# Substitutions in a nanobody against ribosomal protein bS20

The target is bS20, a protein of the small ribosomal subunit, here from Candidatus Uhrbacteria. The binder is a 123-residue nanobody.

Target sequence: MPHSLSAAKRLRQTKKRTSRNRMWKGRVKELVKESKKLIALKDAKSPDTVKKALATVDRAVAKGVLHRNTGARLKSRLMKRLNSINKS

Starting nanobody: QVQLVESGGGLVQAGGSLRLSCAASGRTDSINRMGWFRQAPGKERESVAAINLFLDRTHYADSVKGRFTISRDNSKNTVYLQMNSLKPEDTAVYYCAATSGFGRFTERNIDYWGQGTQVTVSS

Predicted complex (target, then binder):
Amino acid sequence: MPHSLSAAKRLRQTKKRTSRNRMWKGRVKELVKESKKLIALKDAKSPDTVKKALATVDRAVAKGVLHRNTGARLKSRLMKRLNSINKS
Amino acid sequence: QVQLVESGGGLVQAGGSLRLSCAASGRTDSINRMGWFRQAPGKERESVAAINLFLDRTHYADSVKGRFTISRDNSKNTVYLQMNSLKPEDTAVYYCAATSGFGRFTERNIDYWGQGTQVTVSS
Repeated sequence: MPHSLSAAKRLRQTKKRTSRNRMWKGRVKELVKESKKLIALKDAKSPDTVKKALATVDRAVAKGVLHRNTGARLKSRLMKRLNSINKS
Repeated sequence: QVQLVESGGGLVQAGGSLRLSCAASGRTDSINRMGWFRQAPGKERESVAAINLFLDRTHYADSVKGRFTISRDNSKNTVYLQMNSLKPEDTAVYYCAATSGFGRFTERNIDYWGQGTQVTVSS
């Protein structure tokens, strides 16, 4: 295993894709976590940080790192959380 | 895969200012944090300032808070360190550092280092 050039190429491509996916998932996770923190604190920067998180989710979906349904759910939940501070 | 090049170091009188630049090149799309470390003779290298490129969150060593400011140029993959009110104790080789990781900005978590630029503050 990998006894052919095609098998070696597939392994190399899988490793590269896995590293890229981990990087983008980490960026999304970090921005969503920060957004939730700022929202809970009612911090004035929370709308701007949420905007960055939404953009990063969209980029991760475009790169095939997240399924678009997962991205849509993340964005919807984050926006609902942001909007909840307008009621208090 | 990523190269960091510092510039702006030099000799300055106490109370003066310097601005360091760090230009990143290569596969810079993988970089999540950038910042500066320094090493004075006979001392361990220490973190000075860091910026999270996605959160725009900055952190500073207590010894430089209020005097140093880290910033970046959105279009050029360049990070700056504005150093004001310089003291002889700030004399060190300053290193640009970058990481693709998400841990704390500590020496062991750094993936890429610049060559260093000398800053000397005379009394």

The site lies on the target's helices and mixes charged residues (Arg22, Arg27, Glu30, Glu34, Lys37, Lys52) with nonpolar ones (Met23, Gly26, Leu31, Leu38). The nanobody meets it with three loops, CDR1, CDR2 and CDR3. Numbering runs sequentially along each chain and follows no antibody scheme.

Every structure and outcome here comes from a computer prediction, and none from a binding experiment. Each step tests one nanobody substitution against the baseline, the best design so far.

## Step 1: glycine in place of Ile31

What is glycine in place of Ile31 likely to do to binding?

Result: Likely diminish it. Ile31, in CDR1, only grazes the target's Arg27, yet the variant cannot be placed on the target with confidence. So light a contact does not explain the loss. The starting design remains the baseline.

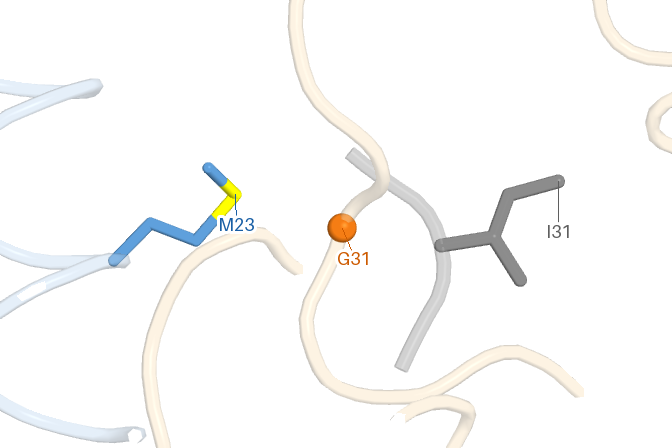
Glycine in place of Ile31, with the old side chain gray, the new residue orange and the target's Met23 blue. Each close-up shows one of several predicted models, with close polar atoms joined by dashes; the text follows the consensus of the predictions, so the two can differ.

## Step 2: tyrosine in place of Phe102

Is the Tyr102 variant predicted to retain less affinity than the baseline?

Result: Yes, it is predicted to retain less. Phe102, in CDR3, lies against the target's Met23, Gly26, Arg27 and Glu30, whereas tyrosine yields no reliable complex. Glycine leaves room on a helix for a ring, but an added hydroxyl may fit poorly there. Phenylalanine stays.

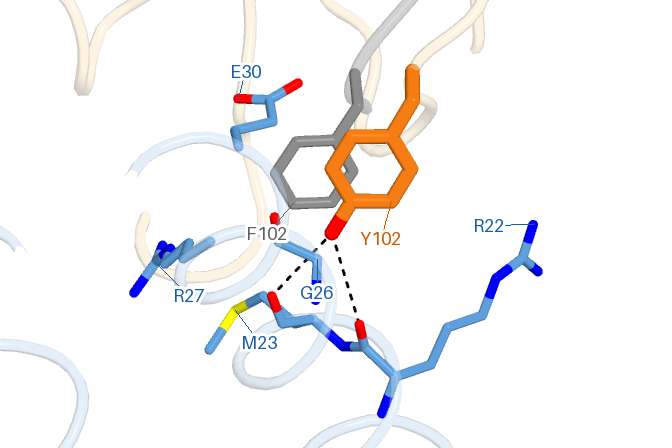
Tyrosine in place of Phe102, with the target's Arg22, Met23, Gly26, Arg27 and Glu30.

## Step 3: lysine in place of Asn52

Does lysine in place of Asn52 make a better, worse or equivalent binder?

Result: A better binder, as modelled. Asn52, in CDR2, hydrogen bonds to the target's Glu30. Lysine only brushes that glutamate, and the nanobody's Phe102 loses contact with the target's Met23. The contacts do not explain the gain, though a positive charge near an acid may help. Lysine joins the baseline.

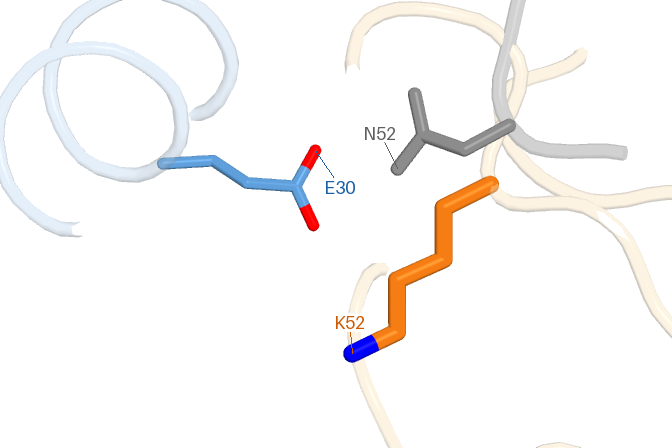
Lysine in place of Asn52, with the target's Glu30.

## Step 4: glutamine in place of Asp29

What is glutamine in place of Asp29 likely to do to binding?

Result: Likely nothing. This CDR1 position makes a backbone hydrogen bond to the target's Arg27 with either residue, which suggests the side chain matters little. The baseline keeps Asp29.

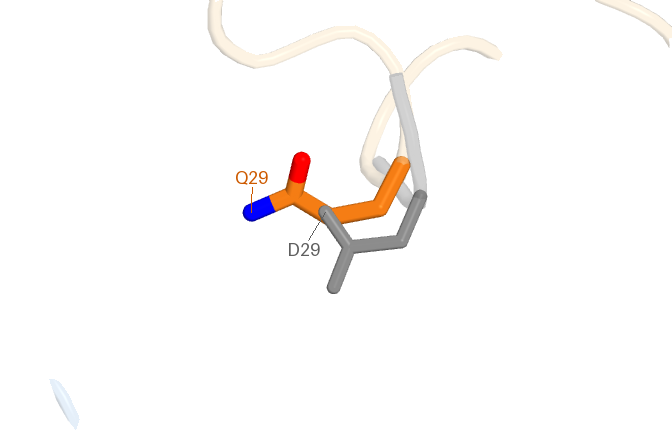
Glutamine in place of Asp29, with no target residue close enough to draw.

## Step 5: glycine in place of Ile31, revisited

With lysine now at nanobody position 52, is the Gly31 variant expected to retain less affinity than the baseline?

Result: Yes, it is expected to retain less. Both isoleucine and glycine merely skim the target's Arg27, so the contacts offer no explanation. Glycine's flexibility may loosen CDR1. Ile31 stays.

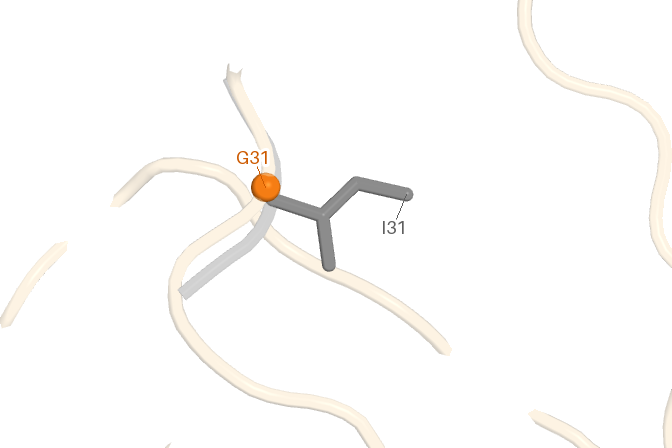
Glycine in place of Ile31, with no target residue near enough to show.

## Step 6: phenylalanine in place of Asn32

Is the Phe32 variant a better, worse or equivalent binder?

Result: A far worse binder, by prediction. Asn32, in CDR1, hydrogen bonds to the target's Arg27, and with phenylalanine no convincing bound arrangement emerges. The ring cannot replace that bond and may also be too bulky. The baseline is unchanged.

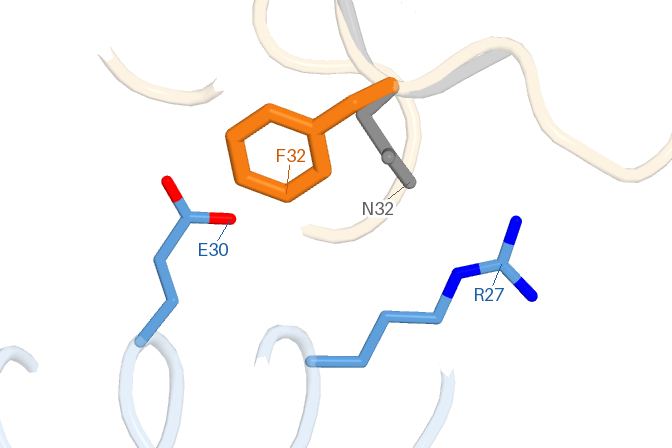
Phenylalanine in place of Asn32, laid onto the earlier design's pose, with the target's Arg27 and Glu30.

## Step 7: tyrosine in place of Leu55

What is tyrosine in place of Leu55 likely to do to binding?

Result: Likely diminish it. Leu55, in CDR2, rests on the target's Glu30, Leu31 and Glu34. Tyrosine keeps those contacts and adds a hydrogen bond to Glu30, so the contacts alone do not account for the loss. A flat ring may suit this surface less than an aliphatic chain does. Leucine stays.

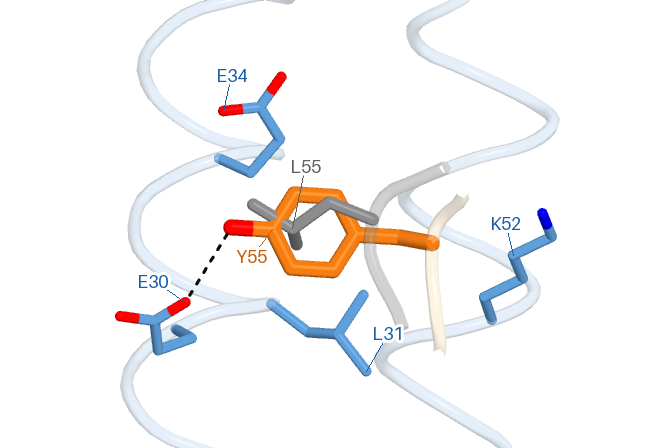
Tyrosine in place of Leu55, with the target's Glu30, Leu31, Glu34 and Lys52.

## Step 8: histidine in place of Leu55

Is the His55 variant predicted to retain less affinity than the baseline?

Result: Yes, its predicted affinity is lower. Where leucine covers the target's Glu30, Leu31 and Glu34, histidine leaves the nanobody's placement uncertain. A polar ring is probably a poor partner for Leu31 and the carbon stems of the glutamates. The baseline stands.

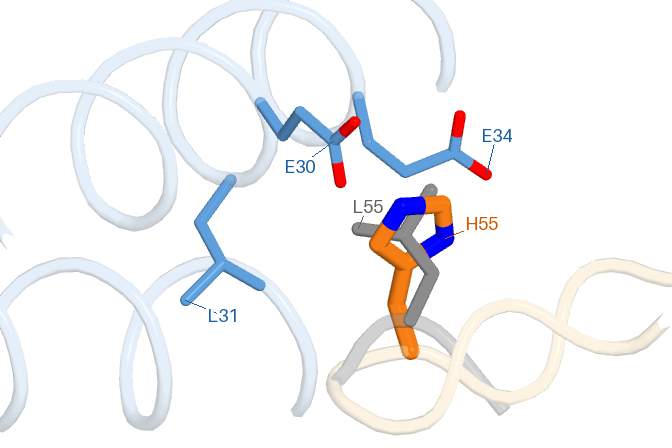
Histidine in place of Leu55, with the target's Glu30, Leu31 and Glu34.

## Step 9: isoleucine in place of Leu55

Does isoleucine in place of Leu55 make a better, worse or equivalent binder?

Result: A better binder, as computed. Isoleucine touches the same target residues, Glu30, Leu31 and Glu34, while other contacts shift. The nanobody's Phe54 gains packing and a backbone hydrogen bond with the target's Lys52, and its Asp56 loses a salt bridge to that lysine. Its Phe102 also regains the target's Met23.

Isoleucine branches closer to the backbone than leucine does, which may reseat CDR2 while keeping the position hydrophobic. Ile55 is carried forward.

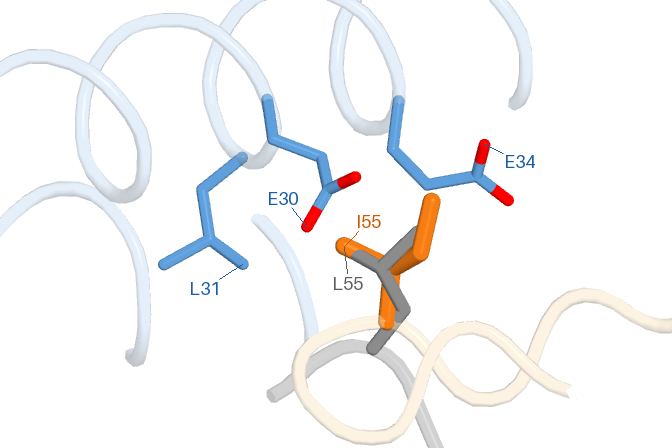
Isoleucine in place of Leu55, with the target's Glu30, Leu31 and Glu34.

## Step 10: arginine in place of Ile55

What is arginine in place of Ile55 likely to do to binding?

Result: Likely diminish it greatly. Isoleucine's fit against the target's Glu30, Leu31 and Glu34 gives way to a complex that cannot be modelled confidently. Despite the flanking acids, this spot appears to favor compact hydrophobic packing over a long, positive side chain. Ile55 stays.

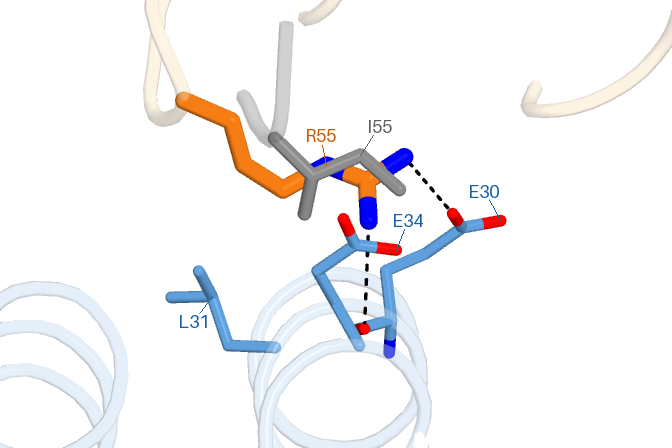
Arginine in place of Ile55, with the target's Glu30, Leu31 and Glu34.

## Step 11: aspartate in place of Arg57

Is the Asp57 variant expected to retain less affinity than the baseline?

Result: Yes, it is expected to retain less. Arg57, in CDR2, forms a salt bridge with the target's Glu34 and leans on its like-charged Lys37. Aspartate makes no lasting contact, and the nanobody's Phe54 stops packing against the target's Lys52. Losing the bridge probably outweighs any relief from repulsion. Arg57 stays.

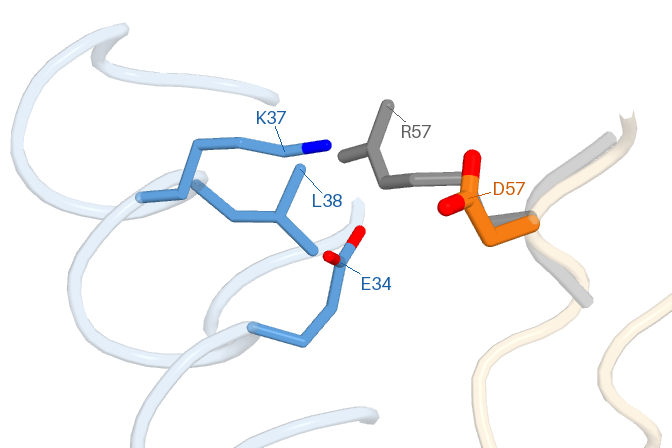
Aspartate in place of Arg57, with the target's Glu34, Lys37 and Leu38.

## Step 12: asparagine in place of Phe54

Is the Asn54 variant a better, worse or equivalent binder?

Result: A better binder, by prediction. Phe54, in CDR2, presses against the target's Arg27, Leu31 and Lys52. Asparagine gives up the packing against Lys52 but keeps the rest, along with the backbone hydrogen bond to that lysine. It adds hydrogen bonds to the target's Glu30 and to the backbone of Arg27.

An amide can both donate and accept hydrogen bonds, so it plausibly satisfies polar groups that the ring only covers. Asn54 enters the baseline.

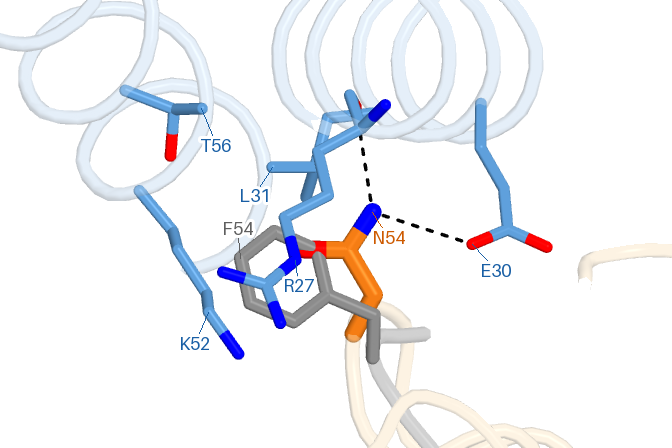
Asparagine in place of Phe54, with the target's Arg27, Glu30, Leu31, Lys52 and Thr56.

## Step 13: tryptophan in place of Leu53

What is tryptophan in place of Leu53 likely to do to binding?

Result: Likely diminish it. Either residue at this CDR2 position makes only glancing contact with the target's Lys52, which leaves the loss unexplained. The baseline keeps Leu53.

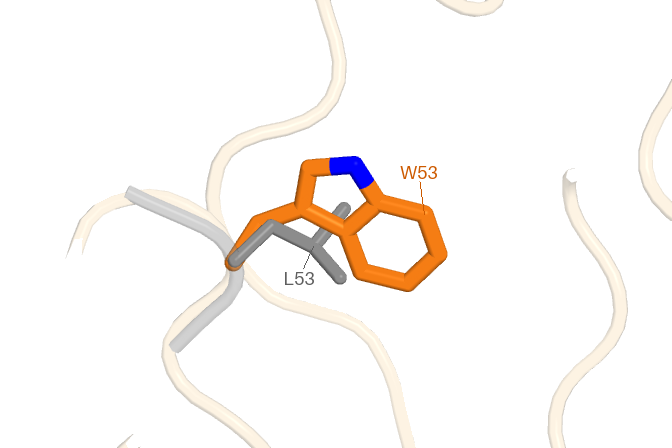
Tryptophan in place of Leu53, with no target residue close enough to draw.

## Step 14: leucine in place of Ser30

Is the Leu30 variant predicted to retain less affinity than the baseline?

Result: No, it is predicted to retain about the same. Like serine, leucine at this CDR1 position scarcely reaches the target's Met23 and Arg27. Elsewhere, the nanobody's Arg57 gains packing against the target's Lys37, while its Phe102 loses the target's Met23. Ser30 stays.

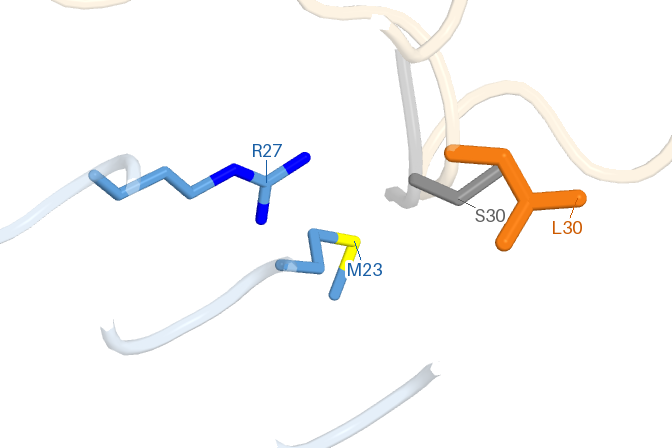
Leucine in place of Ser30, with the target's Met23 and Arg27.

## Step 15: isoleucine in place of Phe102

Does isoleucine in place of Phe102 make a better, worse or equivalent binder?

Result: A far worse binder, as modelled. The ring spans the target's Met23, Gly26, Arg27 and Glu30, but isoleucine reaches only Gly26. The nanobody's Asn54 also loses its bond to the target's Arg27 backbone and its contact with Leu31. Hydrophobicity alone seems insufficient without the ring's breadth. Phe102 stays.

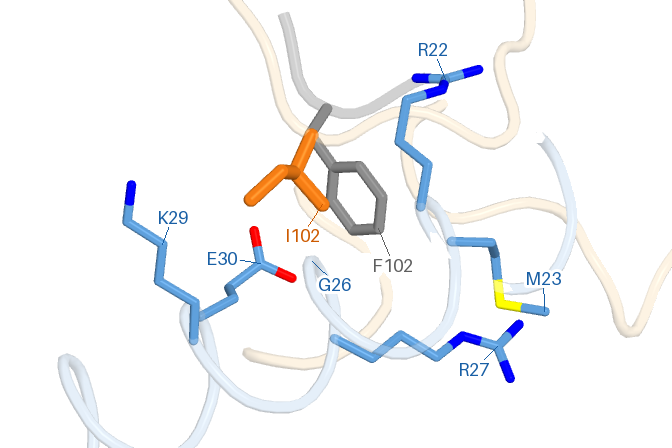
Isoleucine in place of Phe102, with the target's Arg22, Met23, Gly26, Arg27, Lys29 and Glu30.

## Step 16: serine in place of Asp29

What is serine in place of Asp29 likely to do to binding?

Result: Likely nothing. The backbone hydrogen bond to the target's Arg27 survives, as it does with glutamine, so aspartate's charge appears dispensable. The baseline is unchanged.

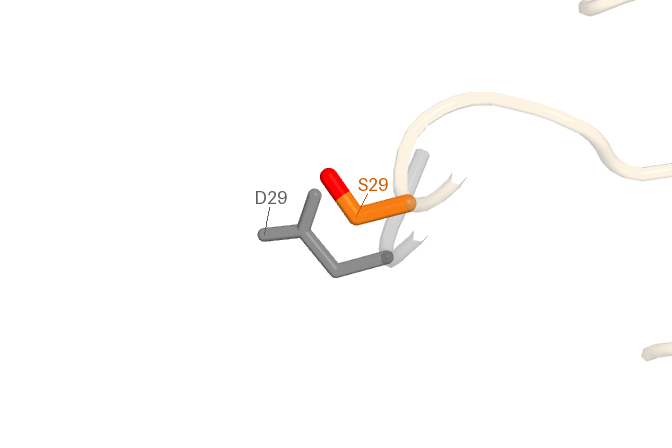
Serine in place of Asp29, with no target residue near enough to show.

## Step 17: valine in place of Asn32

Is the Val32 variant expected to retain less affinity than the baseline?

Result: Yes, it is expected to retain far less. Valine's side chain cannot make asparagine's hydrogen bond to the target's Arg27, and no dependable complex is found. Since both small valine and large phenylalanine fare badly, the missing polar group is a likelier cause than size. Asn32 stays.

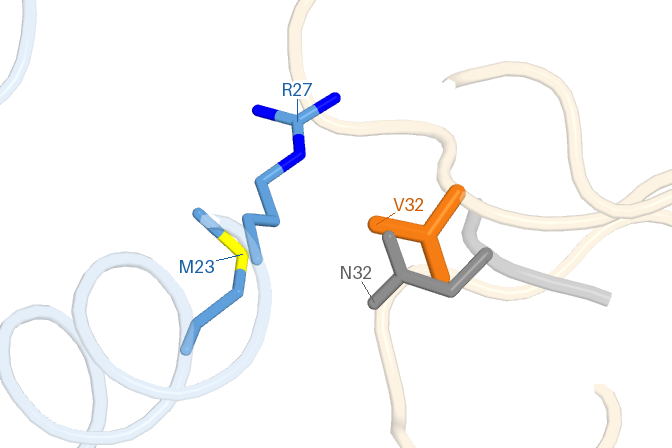
Valine in place of Asn32, with the target's Met23 and Arg27.

## Step 18: histidine in place of Asn54

Is the His54 variant a better, worse or equivalent binder?

Result: A worse binder, as computed. Histidine touches and hydrogen bonds to the target's Arg27, but lacks asparagine's links to the Arg27 backbone, Glu30, Leu31 and Lys52. The amide's size and geometry probably matter beyond polarity alone. Asn54 stays.

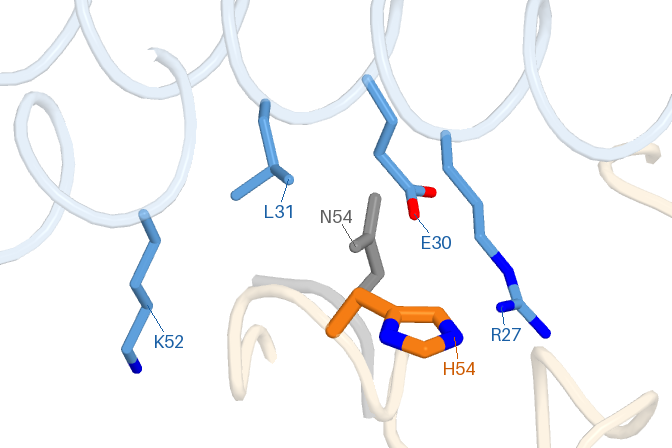
Histidine in place of Asn54, with the target's Arg27, Glu30, Leu31 and Lys52.

## Step 19: asparagine in place of Arg33

What is asparagine in place of Arg33 likely to do to binding?

Result: Likely nothing. Arg33, in CDR1, forms a salt bridge with the target's Glu30, while asparagine has no consistent contact. However, the nanobody's Lys52 now bridges to Glu30, which may compensate, and its Arg57 gains packing against the target's Lys37. The baseline keeps Arg33.

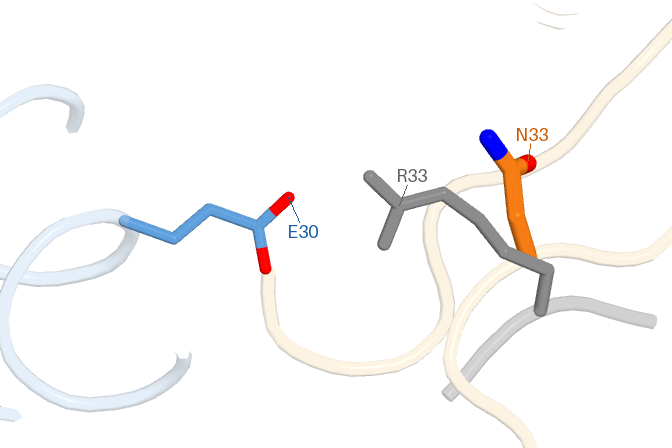
Asparagine in place of Arg33, with the target's Glu30.

## The best design

The best design carries lysine in place of Asn52, asparagine in place of Phe54 and isoleucine in place of Leu55, all in CDR2. It is predicted to bind far better than the starting nanobody, with moderate confidence in the modelled interface.

Final nanobody: QVQLVESGGGLVQAGGSLRLSCAASGRTDSINRMGWFRQAPGKERESVAAIKLNIDRTHYADSVKGRFTISRDNSKNTVYLQMNSLKPEDTAVYYCAATSGFGRFTERNIDYWGQGTQVTVSS

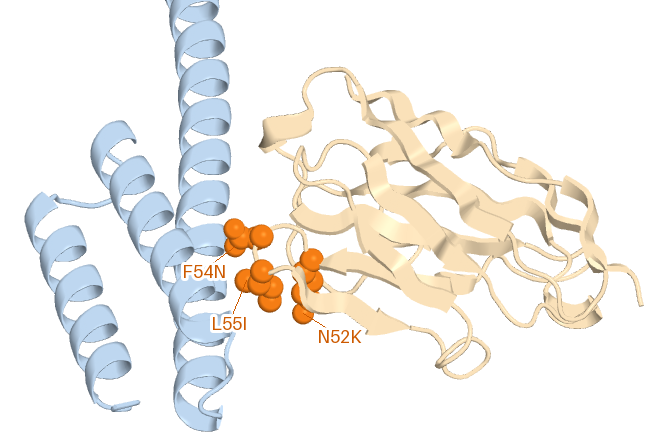
The whole final complex, with the target pale blue, the nanobody pale orange and the side chains that differ from the start as orange spheres.

## What this target wants from a binder

The predictions favor an interface carried by nanobody positions 32, 54, 55, 57 and 102. For packing, they prefer phenylalanine at 102, across the helix around the target's Gly26, and a compact aliphatic residue at 55, against its Leu31, with isoleucine the best tried. For polar contacts, they prefer asparagine at 32, bonding to the target's Arg27, asparagine at 54, linking the Arg27 backbone and Glu30, and arginine at 57, pairing with Glu34.

Lysine at nanobody position 52, near the target's Glu30, is also favored and may cover for the loss of the nanobody's Arg33. Positions 29 and 30 tolerate the substitutions tried.

The predictions disfavor nonpolar residues at 32, rings at 54, rings or arginine at 55, aspartate at 57, and tyrosine or isoleucine at 102. They also disfavor glycine at 31 and tryptophan at 53, so even a position that hardly meets the target can be costly to change.